Target, a DNA-binding protein from an unclassified Bradyrhizobium (possibly a single domain): MRKPLKRKIVLAEIPDGRRCYTPEQCAEMLGVAMSTLWLILKSGTLKSFKAGRSRRITADAFHTYQDRGAS

Starting binder, a 120-residue nanobody: QVKLQQSGGGLVQPGGSLRLSCAASESISRFFFTGWYRQAPGNQRELVATILKNGSKLYADSVKGRFTISRDNAKNTVYLQMNNLEPGDTAVYYCNLLRLYRSGSVSHYWGQGTQVTVSS

In silico complex, binder last:
Amino acid sequence: MRKPLKRKIVLAEIPDGRRCYTPEQCAEMLGVAMSTLWLILKSGTLKSFKAGRSRRITADAFHTYQDRGAS
Amino acid sequence: QVKLQQSGGGLVQPGGSLRLSCAASESISRFFFTGWYRQAPGNQRELVATILKNGSKLYADSVKGRFTISRDNAKNTVYLQMNNLEPGDTAVYYCNLLRLYRSGSVSHYWGQGTQVTVSS
């Protein structure tokens, strides 16, 4: 059985000051394989963007998505 | 704390069908991830199927075309319809719900597991 995962605390900042996760950090936090993470990102469920050559997911993308429709 | 109650497993012949159910103690429409994993003896647990919050469905390649995931939000229940079962589908099946909180924290909730055995 897959044990519960906690959100990783280590956040990277990009030049505009937003806190971000790498795709690998997101997969670890969500408890999914990288291939599954890429499908999640492709589906639009979790917004992502490119920072240079690296794909990033803002910390707010998780929070905003969870609270979507709760306002 | 979310409680999950699974049902529907058992023994079936190759080519047969089973339907798994997982009832949650609260609304499942809020979960980022609602789905099923399985684990055979000696193997790592693997994703079988999931419904994402936006309604997208994901399936492992090994079950595409044979398994169908669905949910009934009024009953807080997720289902896995398993058709044309093969001996390789033998495993303990676990339902899994992933909740994202406003804080950015995440929680996984797991059902107790149900055995599916496919043998002649």
């Amino acid at each position: 059985m897959r044990k519960p995962l906690k959100r990783k605390i280590v956040l990277a900042e990009i030049p505009d000051g937003r806190r971000c996760y790498t795709p690998e950090q997101c997969a670890e936090m969500l408890g999914v394989a990288m291939s599954t993470l890429w499908l999640i990102l492709k589906s639009g469920t979790l917004k992502s963007f490119k920072a240079g050559r690296s794909r990033r997911i803002t910390a707010d993308a998780f929070h905003t998505y969870q609270d979507r429709g709760a306002s | 704390q979310v409680k999950l109650q699974q049902s529907g497993g058992g023994l079936v012949q190759p080519g047969g069908s089973l339907r798994l159910s997982c009832a949650a103690s609260e609304s499942i429409s809020r979960f980022f991830f609602t789905g099923w994993y399985r684990q055979a003896p000696g193997n790592q647990r693997e994703l079988v199927a999931t419904i994402l919050k936006n309604g997208s469905k994901l399936y492992a390649d090994s079950v595409k075309g044979r398994f169908t995931i669905s949910r009934d939000n009024a009953k807080n229940t997720v289902y896995l319809q398993m058709n044309n079962l093969e001996p390789g589908d033998t495993a303990v099946y676990y339902c899994n719900l992933l909740r994202l909180y406003r804080s950015g924290s995440v929680s996984h909730y797991w059902g107790q597991g149900t055995q599916v055995t496919v043998s002649s």

The site spanned the target's helical residues around Leu30, Ile40 and Tyr65 and neighboring loop residues such as Val32 and Thr45. The binder met it with all three of its CDR loops. Both chains are numbered sequentially, without antibody numbering. Every structure and binding effect here was computed rather than measured.

## Trial 1: positions 56 and 98

The starting design, as the first running best, received Ser56→Pro + Leu98→Phe. Ser56 in CDR2 had grazed target Ser43, and Leu98 in CDR3 had rested against target Leu30. The variant was a poorer predicted binder, with no reliable binding geometry. Proline may have strained the loop, or the ring may have crowded Leu30.

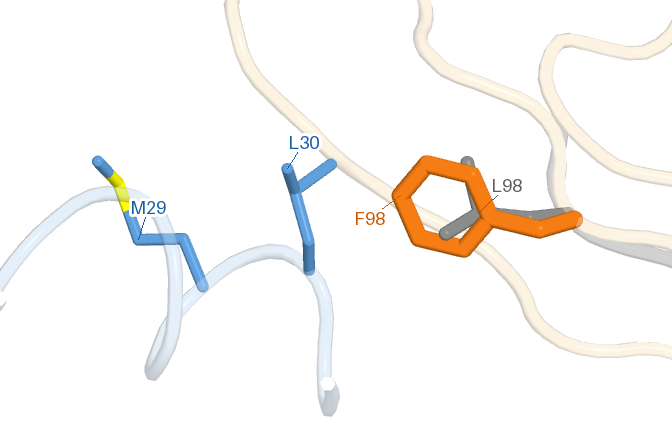
Leu98→Phe near target Met29 and Leu30, with the old side chain gray, the new one orange and target residues blue. Each close-up shows one of several predicted models, with close polar atoms joined by dashes; a bond that most other predictions lack is treated as absent in the text.

## Trial 2: positions 98 and 101

Leu98→Tyr + Tyr101→Leu changed the same contact with target Leu30, along with a CDR3 residue that brushed target Gln66. The pair was predicted to weaken binding. The binder could not be placed with confidence, perhaps again because an aromatic ring was too bulky at position 98.

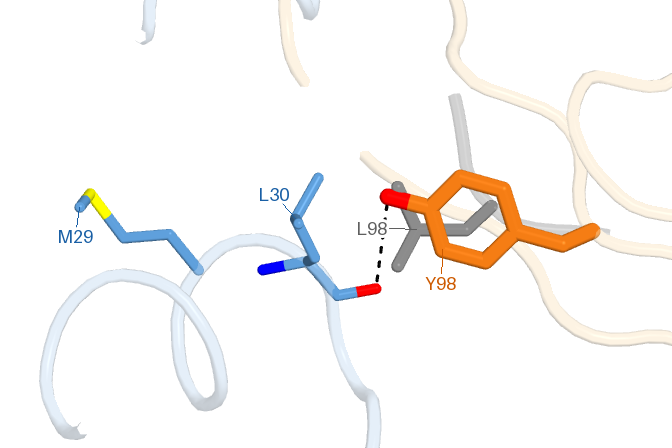
Leu98→Tyr beside target Met29 and Leu30.

## Trial 3: positions 54 and 106

In CDR2, Asn54 had hydrogen-bonded to and leaned on target Thr45, while Val106 in CDR3 lay against target Met29. Asn54→Lys + Val106→Phe was predicted to be deleterious and left the docking uncertain. A long, positive lysine may have fitted poorly beside Thr45, though its effect could not be separated from the phenylalanine's.

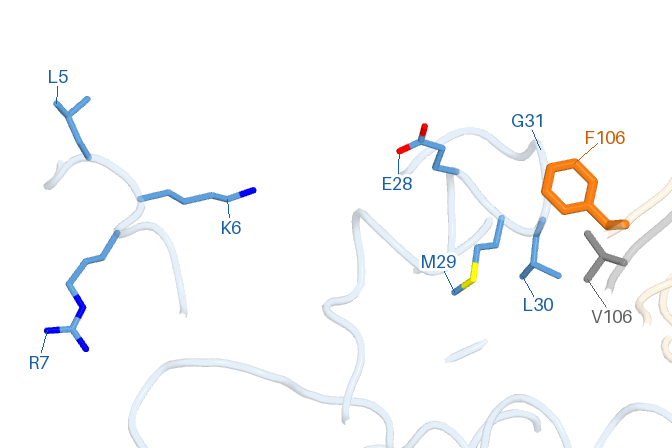
Val106→Phe near target Met29, Leu30 and Gly31.

## Trial 4: positions 30 and 32

Arg30→Leu + Phe32→Asn altered CDR1. Arg30 had no persistent partner, whereas Phe32 nestled among target Leu30, Ile40, Thr45 and Tyr65. Predicted binding weakened, and no dependable complex emerged. A small polar amide was probably a poor substitute for a ring in this largely hydrophobic patch.

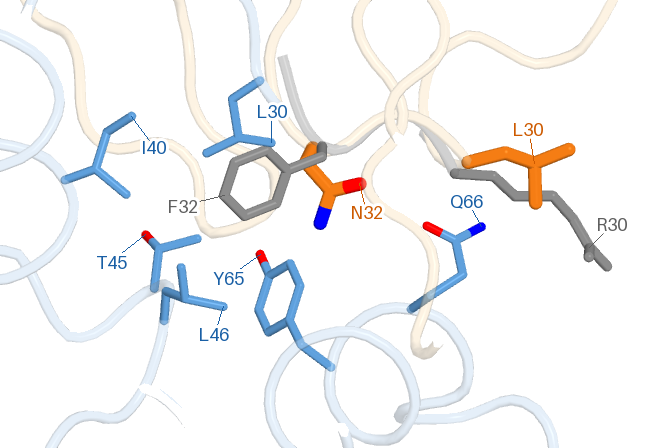
Arg30→Leu + Phe32→Asn, overlaid on the earlier pose, near target Leu30, Ile40, Thr45 and Tyr65.

## Trial 5: positions 32 and 104

Phe32→Tyr + Gly104→Lys added a hydroxyl to the ring in that patch and replaced a CDR3 glycine with no lasting target contact. This made a poorer predicted binder whose placement was unclear. Burying a hydroxyl can be costly, but losing glycine's flexibility could also have mattered.

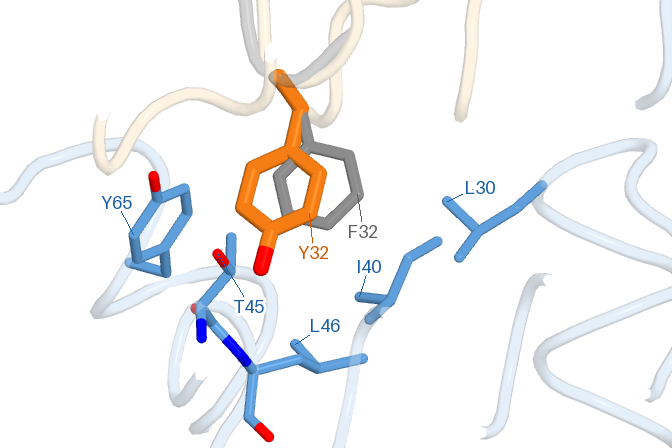
Phe32→Tyr, overlaid on the earlier pose, among target Leu30, Ile40, Thr45 and Tyr65.

## Trial 6: positions 98 and 101

Leu98→Phe + Tyr101→Trp enlarged the residues touching target Leu30 and, lightly, Gln66. The mutations were predicted to weaken binding, and the model found no convincing pose. Three different pairings with a ring at position 98 had now fared alike, suggesting limited room there.

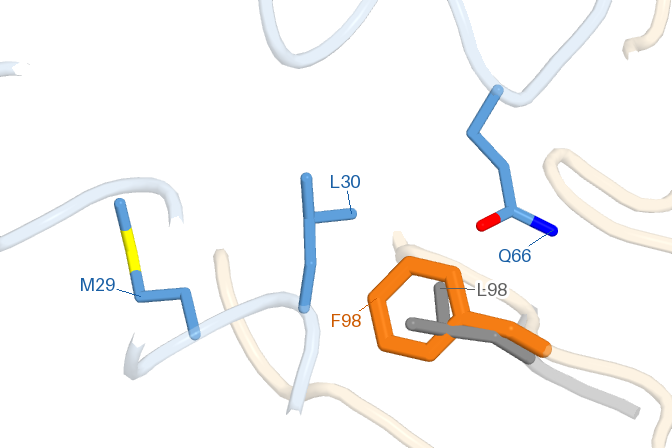
Leu98→Phe near target Met29, Leu30 and Gln66.

## Trial 7: positions 30 and 58

Arg30→Lys + Leu58→Thr kept the charge of a residue with no regular partner and shortened a CDR2 side chain that covered target Leu39 and Ile40. The predicted effect was deleterious, with the binder's position unresolved. Threonine probably covered those hydrophobic helix residues less well.

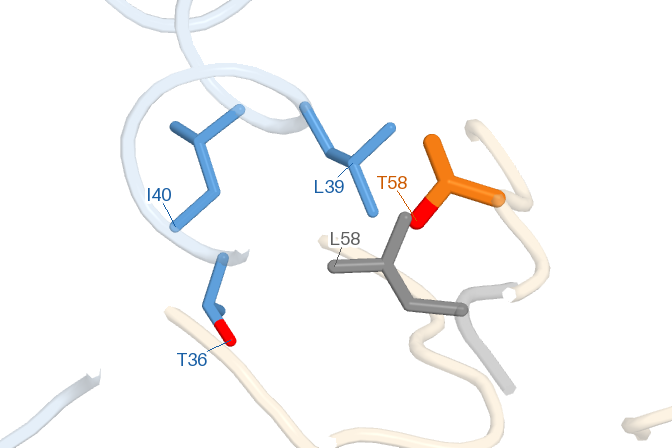
Leu58→Thr facing target Thr36, Leu39 and Ile40.

## Trial 8: positions 101 and 108

Tyr101→Leu + His108→Ile replaced CDR3's light touch on target Gln66 and its hydrogen bond to the backbone of target Leu30. The result was a poorer predicted binder without a trustworthy pose. Isoleucine's side chain cannot hydrogen-bond, which may explain this, although Tyr101→Leu had also appeared in an earlier weakened variant.

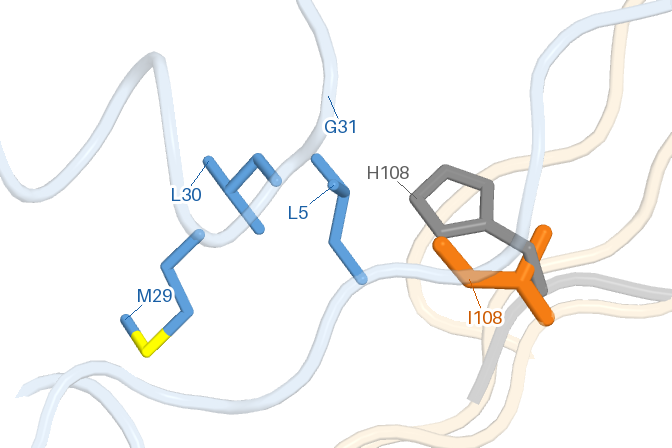
His108→Ile, overlaid on the earlier pose, near target Met29, Leu30 and Gly31.

## Trial 9: positions 32 and 98

Phe32→Ile + Leu98→Lys changed two residues that both pressed on target Leu30. Binding was predicted to weaken, and no clear arrangement was found. Isoleucine offered less surface than the ring, and lysine brought charge to a hydrophobic contact, so either could have been responsible.

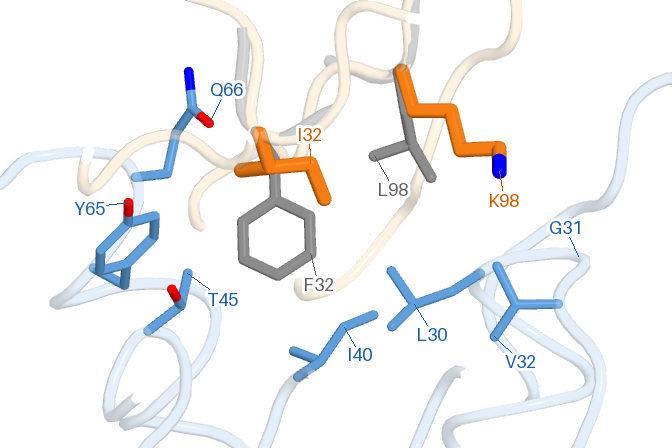
Phe32→Ile + Leu98→Lys, overlaid on the earlier pose, near target Leu30, Val32, Ile40 and Tyr65.

## Trial 10: positions 56 and 105

Ser56→Val + Ser105→Gly replaced the serine grazing target Ser43 and a CDR3 serine with no stable contact. The variant was a far better predicted binder and became the running best. Val56 lightly touched target Ser43 and Thr45, Gly105 remained without a partner, and binder Asn54 gained packing against target Tyr65. These modest changes did not explain so large a gain, though valine may have steadied CDR2, or glycine eased a turn in CDR3.

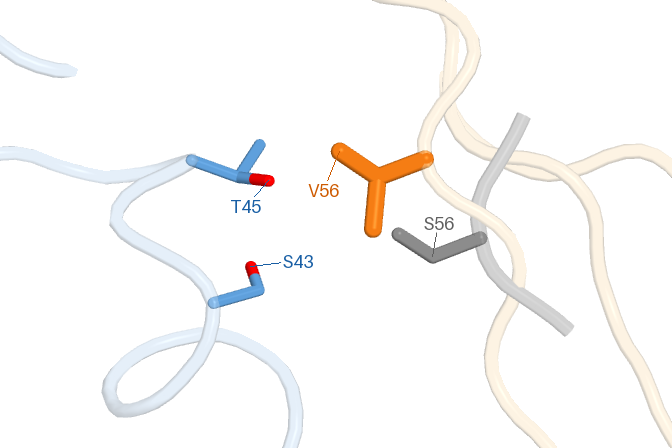
Ser56→Val beside target Ser43 and Thr45.

## Trial 11: positions 99 and 102

Arg99→Leu + Arg102→Ser removed two CDR3 charges. Arg99 had packed and formed a salt bridge with target Asp67, and Arg102 had lain along target Arg68, hydrogen-bonding to its backbone. The pair was predicted to be neutral and was not kept. Leu99 still packed on Asp67, while Ser102 only skimmed target residues 66 to 68. Binder His108 gained a bond to the backbone of target Gly31, and binder Phe33 lost contact with target Ile40. The arginines' polar bonds were apparently dispensable or compensated in this pose.

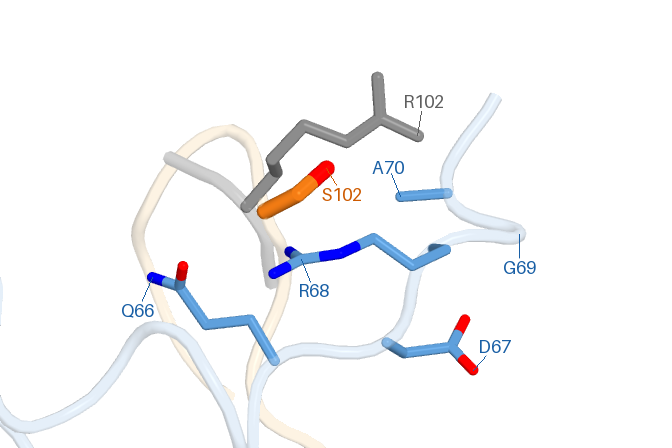
Arg102→Ser near target Gln66, Asp67 and Arg68.

## Trial 12: positions 54 and 106

Asn54→Asp + Val106→Tyr came next. Asn54 had been bonded to target Thr45 and packed against it and Tyr65, while Val106 touched target Met29 and Leu30. Predicted to strengthen binding, the pair joined the running best.

The pose shifted. Asp54 only brushed Thr45, but Tyr106 spread across target Lys3, Leu30 and Gly31 and made a backbone-to-backbone hydrogen bond with Lys3. Binder Arg30 traded a salt bridge with target Asp67 for packing and a backbone bond with target Ser71. Binder Phe32 left target Thr45 and Leu46 and reached Gly69. Tyrosine's broader coverage plausibly helped, although neither mutation was tested alone.

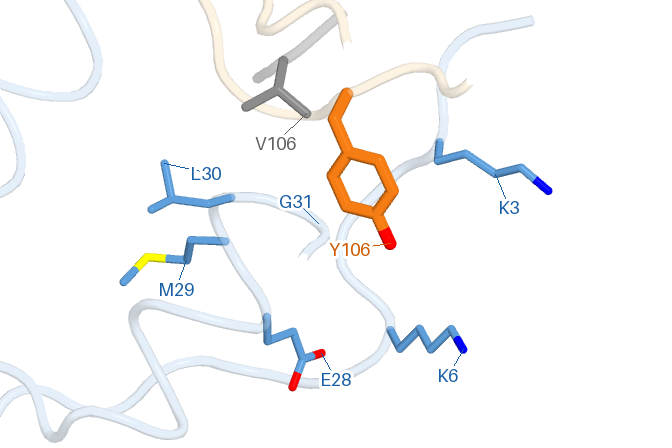
Val106→Tyr near target Lys3, Met29, Leu30 and Gly31.

## Trial 13: positions 108 and 109

His108→Asn + Tyr109→Phe changed the end of CDR3, where His108 now bonded to the backbone of target Gly31 and Tyr109 grazed target Met1. The variant was a poorer predicted binder. Asn108 kept only a faint contact, Phe109 had no steady one, and binder Arg30 stopped packing on target Ser71. Asparagine can donate hydrogen bonds but may have lacked histidine's reach.

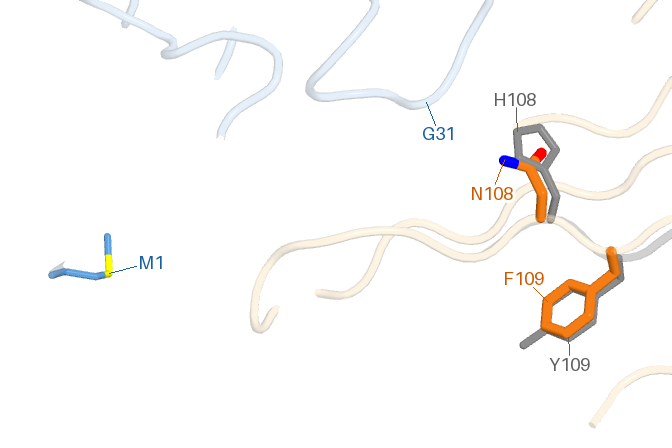
His108→Asn + Tyr109→Phe with target Met1 and Gly31.

## Trial 14: positions 32 and 106

Phe32→Leu + Tyr106→Val removed two rings, the first set against target Leu30, Tyr65 and Gly69, the second against target Lys3, Leu30 and Gly31. This was predicted to be strongly deleterious, and no credible pose remained. Valine had been tolerated in earlier designs, so the damage may have come from losing Phe32, or from shrinking both contacts with Leu30 at once.

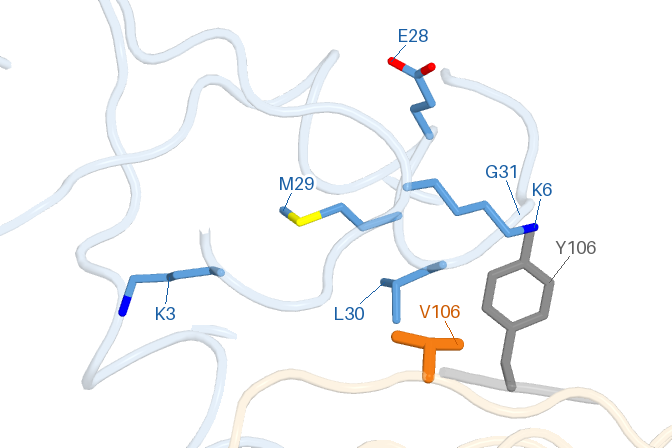
Tyr106→Val near target Lys3, Met29, Leu30 and Gly31.

## Trial 15: positions 52 and 109

Leu52→Ile + Tyr109→Arg altered a CDR2 residue resting on target Thr45 and the tyrosine brushing target Met1. The mutations were predicted to weaken binding. Ile52 made only glancing contacts with target Thr45 and Tyr65, and Arg109 found no lasting partner. Binder Ser107 lost hydrogen bonds to the backbone of target Met1 and Arg2, and binder Arg30 lost its packing on target Ser71. Isoleucine's earlier branching may have fitted less snugly, or arginine may have disturbed the target's positively charged N-terminus.

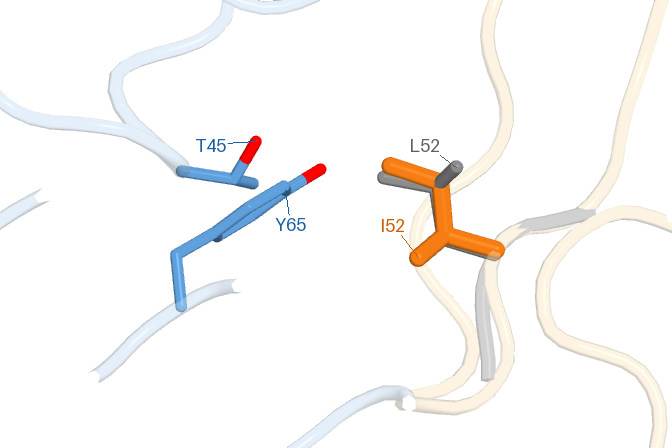
Leu52→Ile beside target Thr45 and Tyr65.

## Trial 16: positions 56 and 99

By this stage Val56 sat against target Thr45, and Arg99 hydrogen-bonded to target Ser71, including its backbone. Val56→Pro + Arg99→Thr gave a much poorer predicted binder that could not be docked reliably. Proline at position 56 had now accompanied two losses, suggesting loop strain. Arg99 had been replaceable before the pose shifted, but its bonds to Ser71 may since have become important.

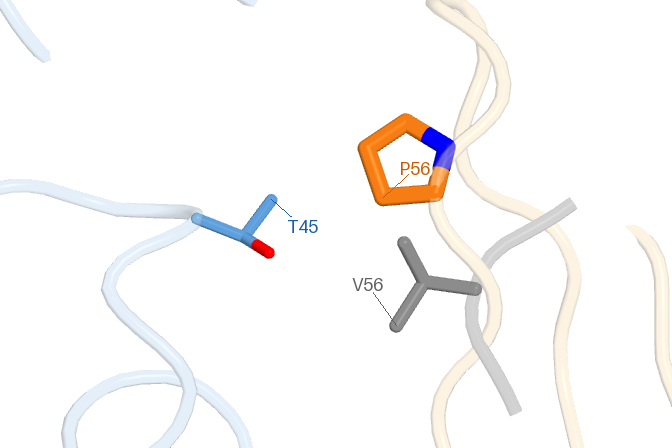
Val56→Pro next to target Thr45.

## Trial 17: positions 33 and 57

Phe33→Leu + Lys57→Ala trimmed a CDR1 ring lying on target Val32, Thr36 and Ile40, and a CDR2 lysine with no steady contact. The pair was predicted to be beneficial and was carried forward. Leu33 only grazed Val32 and Thr36, and Ala57 stayed free of the target. However, binder Phe32 gained contact with target Ile40, and binder Lys53 bonded to the backbone of target Arg68, while binder Gly104 lost a backbone bond to target Arg2. The smaller leucine may have let Phe32 settle in, and removing a positive charge may have suited this basic target.

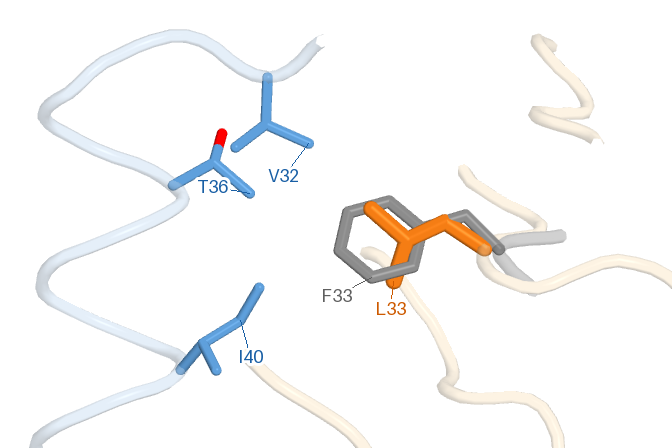
Phe33→Leu near target Val32, Thr36 and Ile40.

## Trial 18: positions 58 and 100

Leu58→Ser + Leu100→Phe changed the leucine covering target Leu39 and Ile40 and a CDR3 leucine surrounded by target Leu30, Gln66, Gly69 and Ala70. Leu100 also shared a backbone hydrogen bond with target Ser71. Predicted binding weakened sharply, and the binder's placement became uncertain. Serine probably left the hydrophobic helix face exposed, while phenylalanine may have overfilled a close-fitting space.

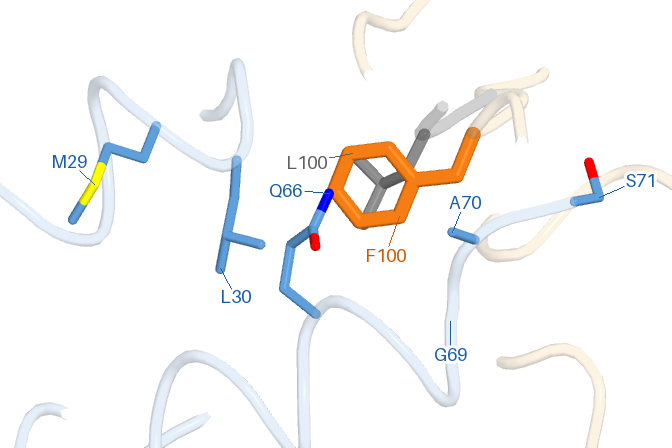
Leu100→Phe, overlaid on the earlier pose, near target Leu30, Gln66, Gly69, Ala70 and Ser71.

## What the predictions favor

The best design overall came from trial 17 and carried Phe33→Leu + Asn54→Asp + Ser56→Val + Lys57→Ala + Ser105→Gly + Val106→Tyr. It was a far better predicted binder than the start, with a confidently modelled interface.

Final binder: QVKLQQSGGGLVQPGGSLRLSCAASESISRFFLTGWYRQAPGNQRELVATILKDGVALYADSVKGRFTISRDNAKNTVYLQMNNLEPGDTAVYYCNLLRLYRSGGYSHYWGQGTQVTVSS

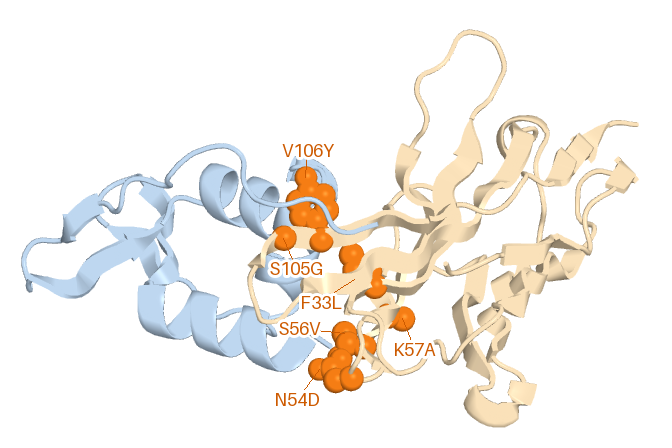
The final complex, with the target pale blue, the binder pale orange and side chains that differ from the start as orange spheres.

The predictions favored a well-fitted hydrophobic cover for target Leu30, supplied by binder Phe32, Leu100 and Tyr106. Binder Leu58 covered target Leu39 and Ile40, while binder Leu52 and Val56 met target Thr45. Around this core, hydrogen bonds ran largely to the target's backbone: from binder His108 to Gly31, from Lys53 to Arg68 and Ala70, and from Arg99 and Leu100 to Ser71. Ser71 ends the sequence shown, so those last bonds might differ in a longer protein.

Because mutations came in pairs, the preferences at single positions remain inferences. The predictions disfavored replacing the binder's Phe32 or His108, putting rings or lysine at 98, proline at 56 or small polar residues at 58, and possibly enlarging Leu100. They favored matching size to each spot, with an aromatic ring at 32, tyrosine at 106, and compact hydrophobic side chains at 33, 56, 58 and 100.